# A Minibinder Against a Paenibacillaceae Immunity Protein 30 Domain

The target was an Immunity protein 30 domain-containing protein from Paenibacillaceae, or possibly one domain of it.

Target sequence: MSFEQQINTLYQMRFLNNEGDDIDVFTSLLNELAYNGGNEVIKDLCTIFEDDIEEPSAADDIIETIFYIANRNGLDQGIYVLAQGIVNMLPQAKGWAKTLLKTLLNGEKLISPFTDALKKVDNETKQVITNILIDIKKGPSKNNETIDKILDQAI

Its largely helical site comprised an acidic stretch (Glu55, Asp60, Asp61, Glu64), a hydrophobic patch (Phe67, Tyr68, Leu110) and a flank bearing Lys102 and Lys142.

Starting binder, 71 residues: SNSIELVLLGGKLKRIFYKELKARGVGYEDFAALFERAWDETMEEVKADPSLTKDEIKARARAKVLKYAAE

Modelled complex:
Amino acid sequence: MSFEQQINTLYQMRFLNNEGDDIDVFTSLLNELAYNGGNEVIKDLCTIFEDDIEEPSAADDIIETIFYIANRNGLDQGIYVLAQGIVNMLPQAKGWAKTLLKTLLNGEKLISPFTDALKKVDNETKQVITNILIDIKKGPSKNNETIDKILDQAI
Amino acid sequence: SNSIELVLLGGKLKRIFYKELKARGVGYEDFAALFERAWDETMEEVKADPSLTKDEIKARARAKVLKYAAE
């Protein structure tokens, strides 16, 4: 199965709510992409998230796959591709975009690559990411100082 | 320790612990909230003691998850 076919299959079952949708197949395809995919795959993976997914644990697997690819294939470039891909999660996956960025914020060594990425993305993407970071600050706050520093440096 | 490896470990442990807690009837949203709490506290312990092994990190995180699931 080609890379394009693997992404298309994941996209077709992105809600895991249709007859024939199979979480084990979904996870198996993610594992293949994690081992064989380059950083260019990360942007496509961003399109697969859905807030209305019937099995939310499968979306955690997408998040893990993204960071695994970036770690294997060049972290700075991988985090940049991820930052560009965040716009592809809106409006249908805003909840997962927050979770993805909260996961990133837990990785101290990811903060500098992410700040650099945020400096380089276009203005629409900067604004989208800025709005999500502000929303994270409104909730139970664990990352406020880090978010403030990112925004001070990149915006 | 490599903080990206800790992010990846967190993802792996979330999957393992959810499978265990789902079998006990815990729904995903409740699990995700208690895991986030447990993981944040475990990461503070790792900052305080960088010599913790992956097995020790797993054990600490699991103990917190089980404690919070029982509350």
């Amino acid at each position: 199965m080609s890379f394009e076919q693997q992404i298309n299959t994941l996209y077709q079952m992105r809600f895991l709510n249709n007859e024939g949708d199979d979480i084990d197949v979904f996870t198996s395809l993610l594992n293949e992409l994690a081992y064989n995919g380059g950083n260019e795959v990360i942007k496509d993976l961003c399109t697969i998230f859905e807030d209305d997914i019937e099995e939310p644990s499968a979306a955690d697997d997408i998040i893990e796959t993204i960071f695994y690819i970036a770690n294997r294939n060049g972290l700075d470039q991988g985090i940049y591709v991820l930052a560009q891909g965040i716009v592809n999660m809106l409006p249908q996956a805003k909840g997962w975009a927050k979770t993805l960025l909260k996961t990133l914020l837990n990785g101290e060594k990811l903060i500098s690559p992410f700040t650099d990425a945020l400096k380089k993305v276009d203005n629409e993407t900067k604004q989208v990411i800025t709005n999500i970071l502000i929303d994270i600050k409104k909730g139970p706050s664990k990352n406020n100082e880090t978010i403030d520093k990112i925004l001070d440096q990149a915006i | 320790s490599n903080s990206i490896e800790l992010v990846l470990l967190g993802g792996k442990l979330k999957r393992i612990f959810y499978k265990e807690l789902k079998a006990r009837g815990v729904g995903y949203e409740d699990f995700a909230a208690l895991f986030e709490r447990a993981w944040d506290e475990t990461m503070e312990e790792v900052k305080a003691d960088p010599s913790l092994t992956k097995d020790e990190i797993k054990a600490r995180a699991r103990a917190k998850v089980l404690k919070y699931a029982a509350e």

The binder's first helix laid Ile4, Val7 and Leu8 on the patch and turned Lys14, Arg15 and Lys22 toward the acids. Its second helix contributed Tyr28, Glu36 and Asp40. All structures and binding outcomes were computed rather than measured. Each variant was compared with the parent sequence, the best design up to that point.

## N2E, L9Y and L52M

This variant's predicted affinity fell below that of the parent sequence. Binder Asn2 had only grazed target Lys109, whereas Glu2 formed main-chain hydrogen bonds with target Asn106 and Glu108. Positions 9 and 52 made no lasting contact before or after, so the contacts left the decline unexplained.

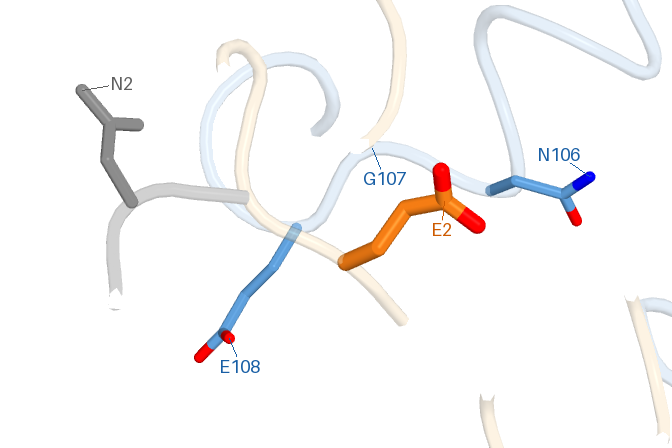
N2E near target Asn106, Gly107 and Glu108, with the old side chain overlaid in gray, the new in orange and the target's residues in blue. Only one of the repeated predictions is pictured each time, with dashes for its possible hydrogen bonds; the text counts only contacts that most of the models share.

## S3D, Y28M and D40L

With these mutations, modelled binding was far worse, and the binder could not be placed reliably. Ser3 had hydrogen-bonded to the target backbone at Glu108 and Lys109, Tyr28 to target Asp60, and Asp40 had paired with target Lys142. Any of the changes could have been responsible.

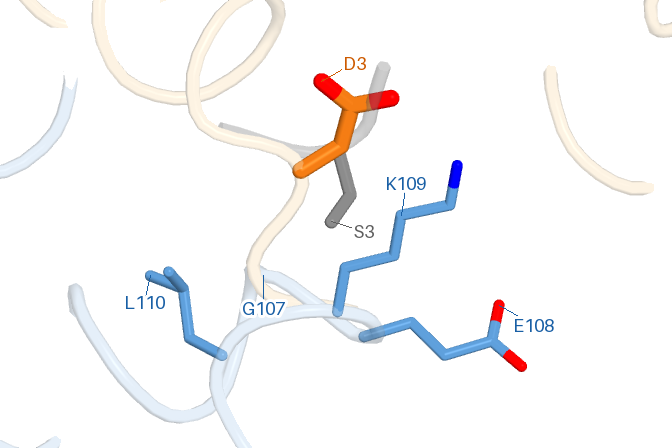
S3D, overlaid on the earlier pose, beside target Gly107 through Leu110.

## S3R

S3R alone greatly worsened predicted binding and left no dependable pose. The binder's small serine had nestled against target Gly107, Glu108 and Lys109, where arginine was probably too bulky.

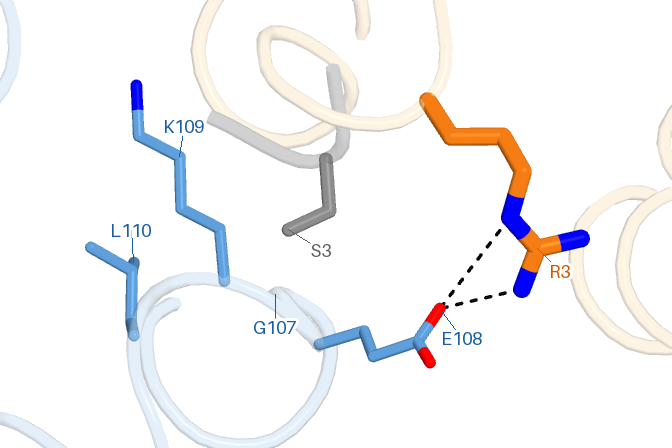
S3R beside target Gly107 through Leu110.

## R15K, Y18L and Y28F

This variant fell far short of the parent sequence in the calculation, with no settled binding mode. Binder Arg15 had bridged target Asp61 and Glu64, and Tyr18 had rested on target Ser57. Phe28 kept a ring but lacked the hydroxyl for bonding to target Asp60, one of several plausible costs.

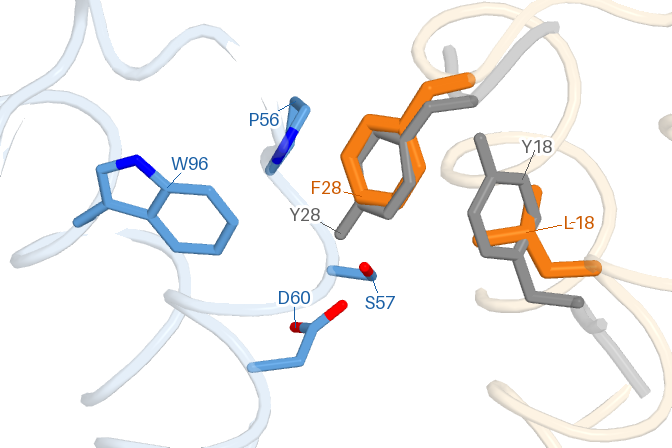
Y28F and Y18L with target Pro56, Ser57, Asp60 and Trp96.

## E36F

The E36F variant's expected affinity sank far below that of the parent sequence, and its placement became uncertain. Phenylalanine could not reproduce the salt bridge from binder Glu36 to target Lys102, which may have anchored the second helix.

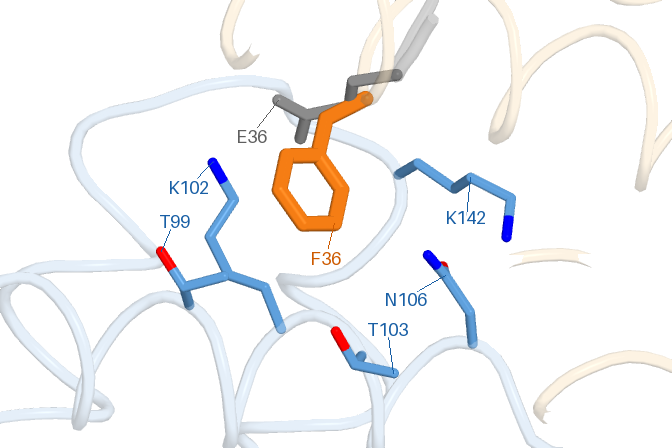
E36F with target Thr99, Lys102, Thr103 and Asn106.

## Y18F, Y28L and D40P

Together, these mutations gave far worse computed binding and no credible complex. Binder Tyr18 had touched target Ser57, while Tyr28 had covered target Pro56, Ser57, Asp60 and Trp96. Proline removed the charge facing target Lys142 and may also have distorted the second helix.

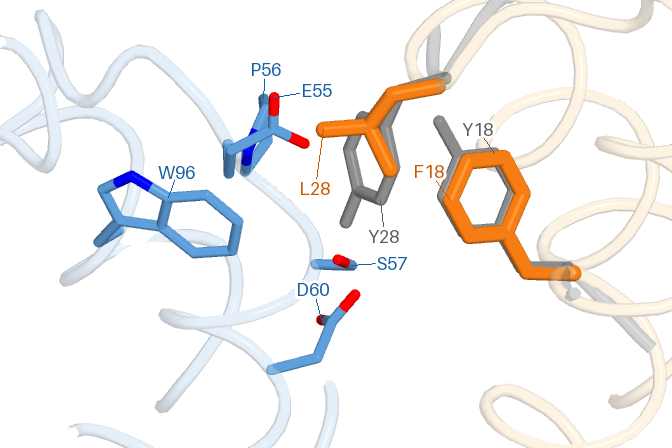
Y28L and Y18F, overlaid on the earlier pose, with target Pro56, Ser57, Asp60 and Trp96.

## I4D, L8Y and G11R

This combination sharply weakened predicted binding, leaving the pose unresolved. Binder Ile4 and Leu8 had both lain against target Phe67, and Gly11 had scarcely reached target Glu64. A carboxylate on the hydrophobic patch was a likely liability, though its effect was not isolated.

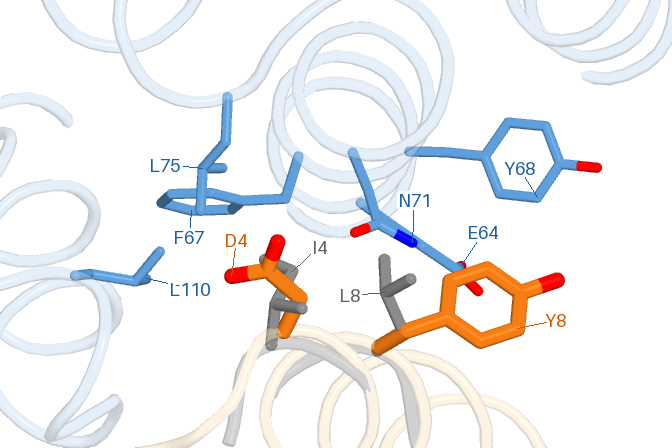
I4D and L8Y, overlaid on the earlier pose, with target Phe67, Tyr68, Asn71 and Leu110.

## V7F

In the model, V7F performed like the parent sequence and was not retained. Binder Val7 had touched only target Phe67, while the ring also reached Thr103, Gly107 and Leu110. Binder Ser3 lost its hydrogen bonds to the target backbone, however, perhaps offsetting the added packing.

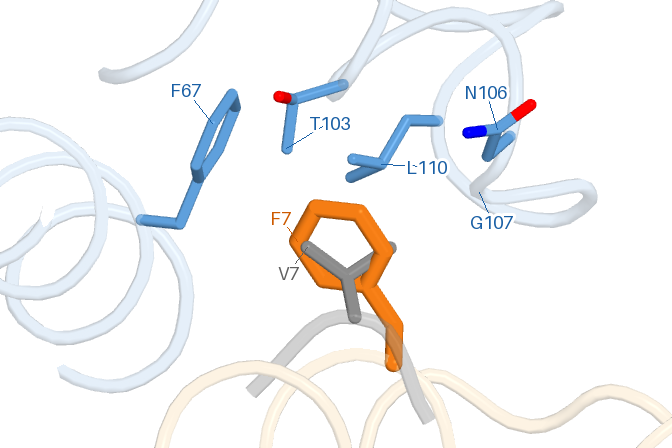
V7F among target Phe67, Thr103, Gly107 and Leu110.

## I4N

Predicted affinity dropped steeply with I4N, and no reliable pose emerged. Binder Ile4 had sat against target Phe67, Asn71 and Leu110. Asparagine is similar in size but polar, suggesting that this position depended on hydrophobic burial.

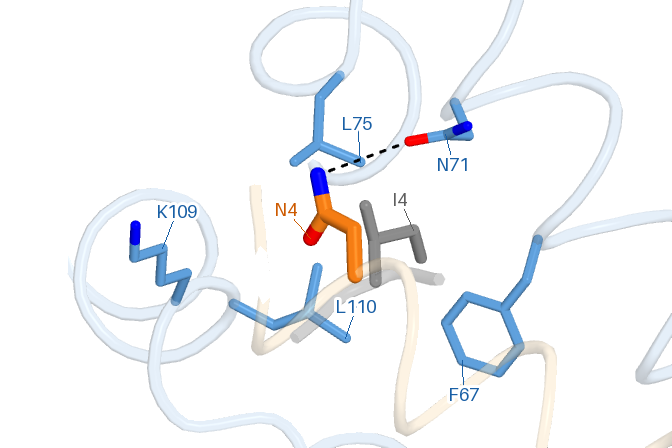
I4N facing target Phe67, Asn71 and Leu110.

## V7I and L34A

This pair was predicted to bind better and became the parent sequence. With an extra methyl group, binder Ile7 kept target Phe67 and added Thr103 and Leu110. Position 34, on the second helix, had no persistent target contact in either form. Fuller packing may have helped, but the mutations were not tested separately.

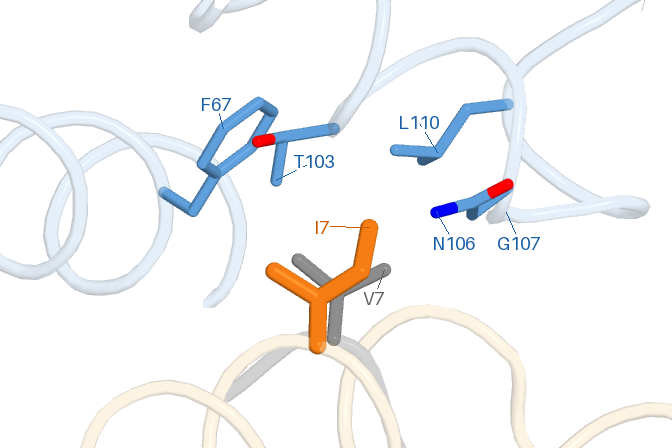
V7I among target Phe67, Thr103 and Leu110.

## N2Y

N2Y left computed binding about unchanged and was not kept. Unlike asparagine, tyrosine in this binder loop engaged target Asn106 and Glu108 through main-chain hydrogen bonds. Binder Ser3 meanwhile lost its bonds to target Glu108 and Lys109, so one attachment apparently replaced another.

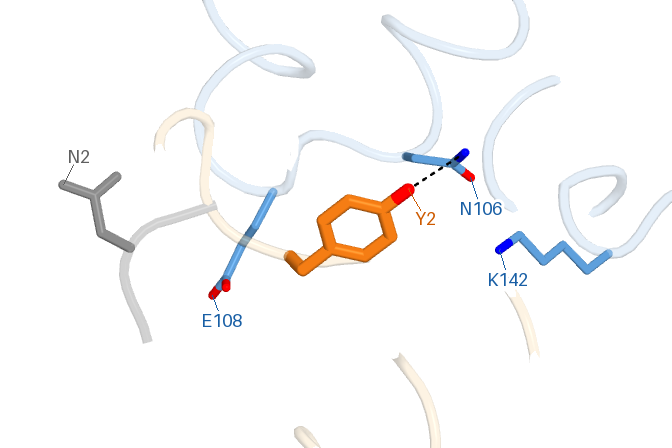
N2Y, with the old binder overlaid, near target Asn106, Glu108 and Lys142.

## K14M

The K14M variant badly underperformed the parent sequence in prediction and had no well-defined pose. Binder Lys14 had formed a salt bridge with target Asp60. Methionine offers similar length without the charge, so the ion pair was probably what mattered.

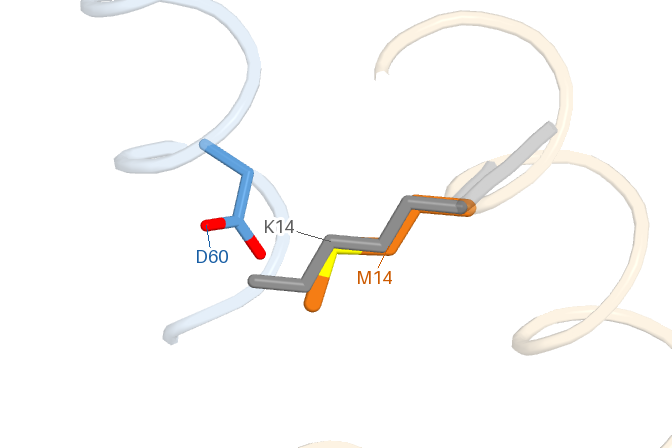
K14M opposite target Asp60.

## E36D

With E36D, expected affinity fell far below that of the parent sequence. Binder Asp36 kept the negative charge but no longer held target Lys102. Being one methylene shorter than glutamate, it presumably lacked the reach.

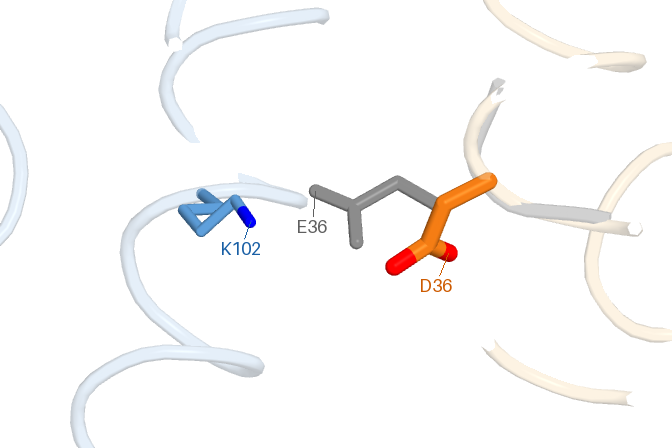
E36D opposite target Lys102.

## N2S, I7V and L21M

This variant bound better in the model, and all three mutations were carried forward. The restored binder Val7 touched target Phe67 and Asn106, giving up Thr103 and Leu110. Positions 2 and 21 had no stable target contact before or after. The contacts did not explain the gain, but isoleucine at position 7 was evidently dispensable.

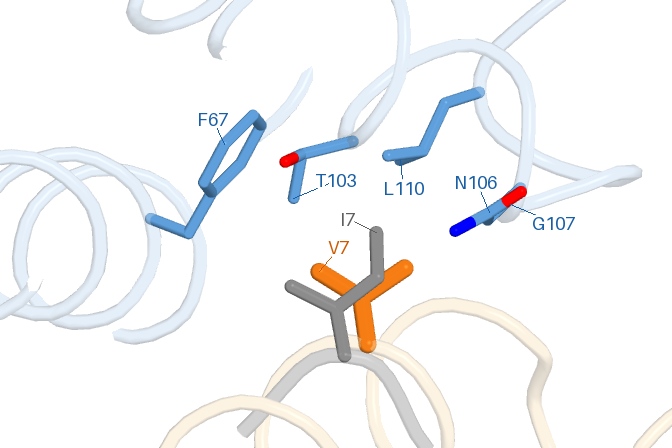
I7V among target Phe67, Thr103, Asn106 and Leu110.

## S3D, E36Y and D40N

These mutations severely impaired predicted binding, and the binder found no clear placement. They removed the charges that had paired with target Lys102 and Lys142, and put an acid beside target Glu108. Given the earlier results at binder position 36, losing that glutamate may have sufficed.

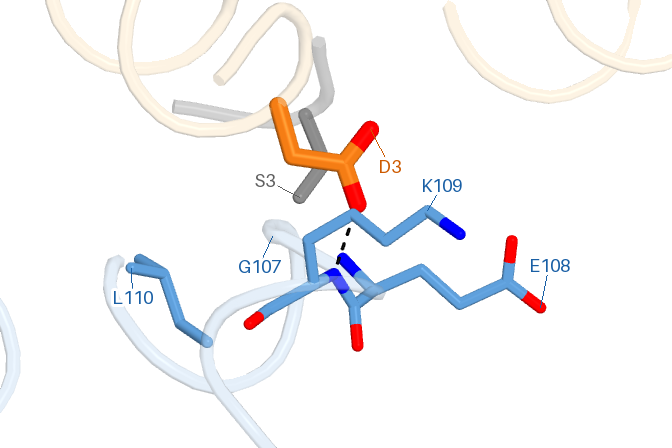
S3D beside target Gly107 through Leu110.

## L8I

L8I underperformed the parent sequence in the calculation. Both isomers contacted target Phe67, Tyr68 and Asn71, so no lost partner accounted for the decline. Isoleucine's branch near the backbone may have suited the patch, or the binder's helix, less well.

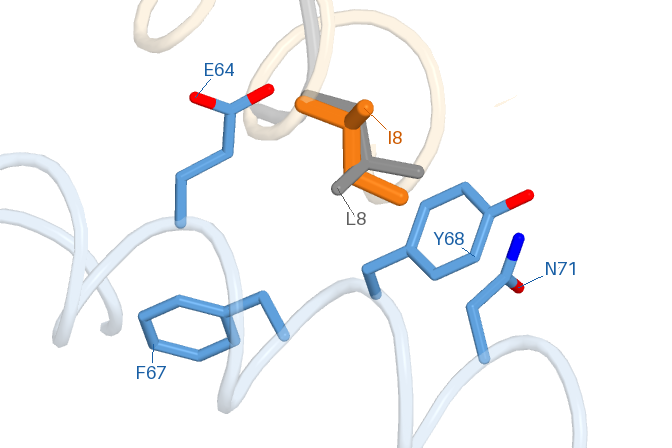
L8I against target Phe67, Tyr68 and Asn71.

## G11Y

The G11Y variant's predicted affinity rose above that of the parent sequence, which it replaced. Where glycine had only brushed target Glu64, binder Tyr11 lay against target Asp60, Ile63, Glu64 and Thr103 and hydrogen-bonded to Thr103. Binder Val7 also regained target Thr103. Filling this gap apparently outweighed losses elsewhere, including the contacts of binder Ile4 with target Leu110 and binder Met43 with target Asn106.

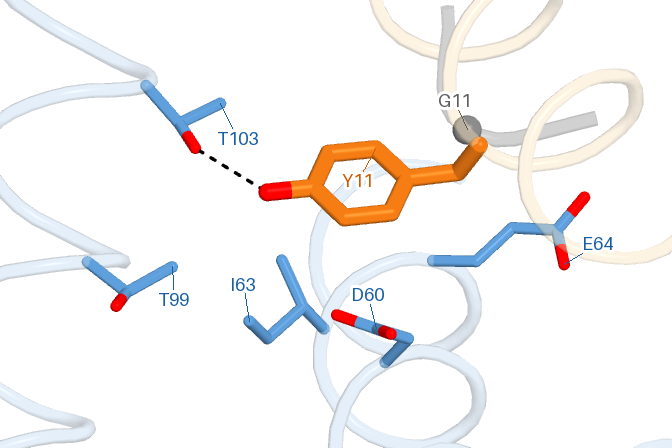
G11Y among target Asp60, Ile63, Glu64 and Thr103.

## Y18D, K22M and E36D

With these mutations, computed binding was worse, and the parent sequence stood. The salt bridges to target Glu55 and Lys102 disappeared, and binder Asp18 hardly touched target Ser57, on which tyrosine had rested. The decline was milder than for E36D alone, possibly because Tyr11 now supported the interface.

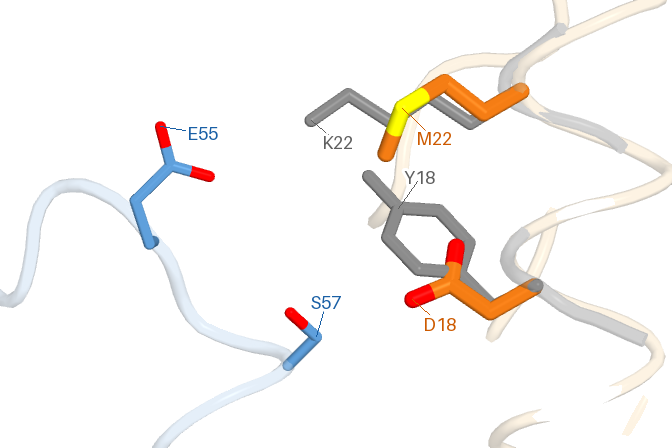
Y18D and K22M near target Glu55 and Ser57.

## The Final Design

The best design carried N2S, G11Y, L21M and L34A. It was predicted to bind far better than the starting binder, with a confidently modelled interface.

Final sequence: SSSIELVLLGYKLKRIFYKEMKARGVGYEDFAAAFERAWDETMEEVKADPSLTKDEIKARARAKVLKYAAE

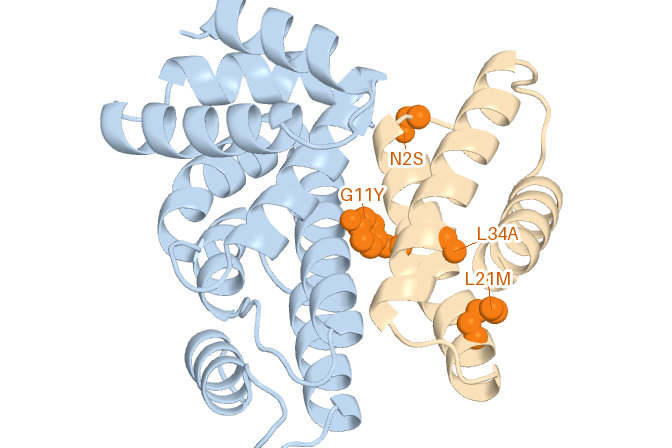
The final complex, with the target pale blue, the binder pale orange and side chains that differ from the start as orange spheres.

## What the Target Favored

The predictions favored a first helix with nonpolar side chains around target Phe67: isoleucine at binder position 4, leucine at 8, and valine or isoleucine at 7, where phenylalanine brought no net gain. They also favored a small serine at 3 and a tyrosine at 11 that reached from the target's acidic helix to its Thr103, the only improvement traced to a single mutation.

Around this core they favored complementary charges with enough reach, most clearly binder Lys14 for target Asp60 and binder Glu36 for target Lys102. The binder's Arg15, Tyr18, Lys22, Tyr28 and Asp40 also appeared worth keeping, although they were changed only in combinations. The changes to avoid, by these predictions, were a polar residue at 4, a bulky charged one at 3, isoleucine at 8, loss of charge at 14, and a shorter or uncharged side chain at 36.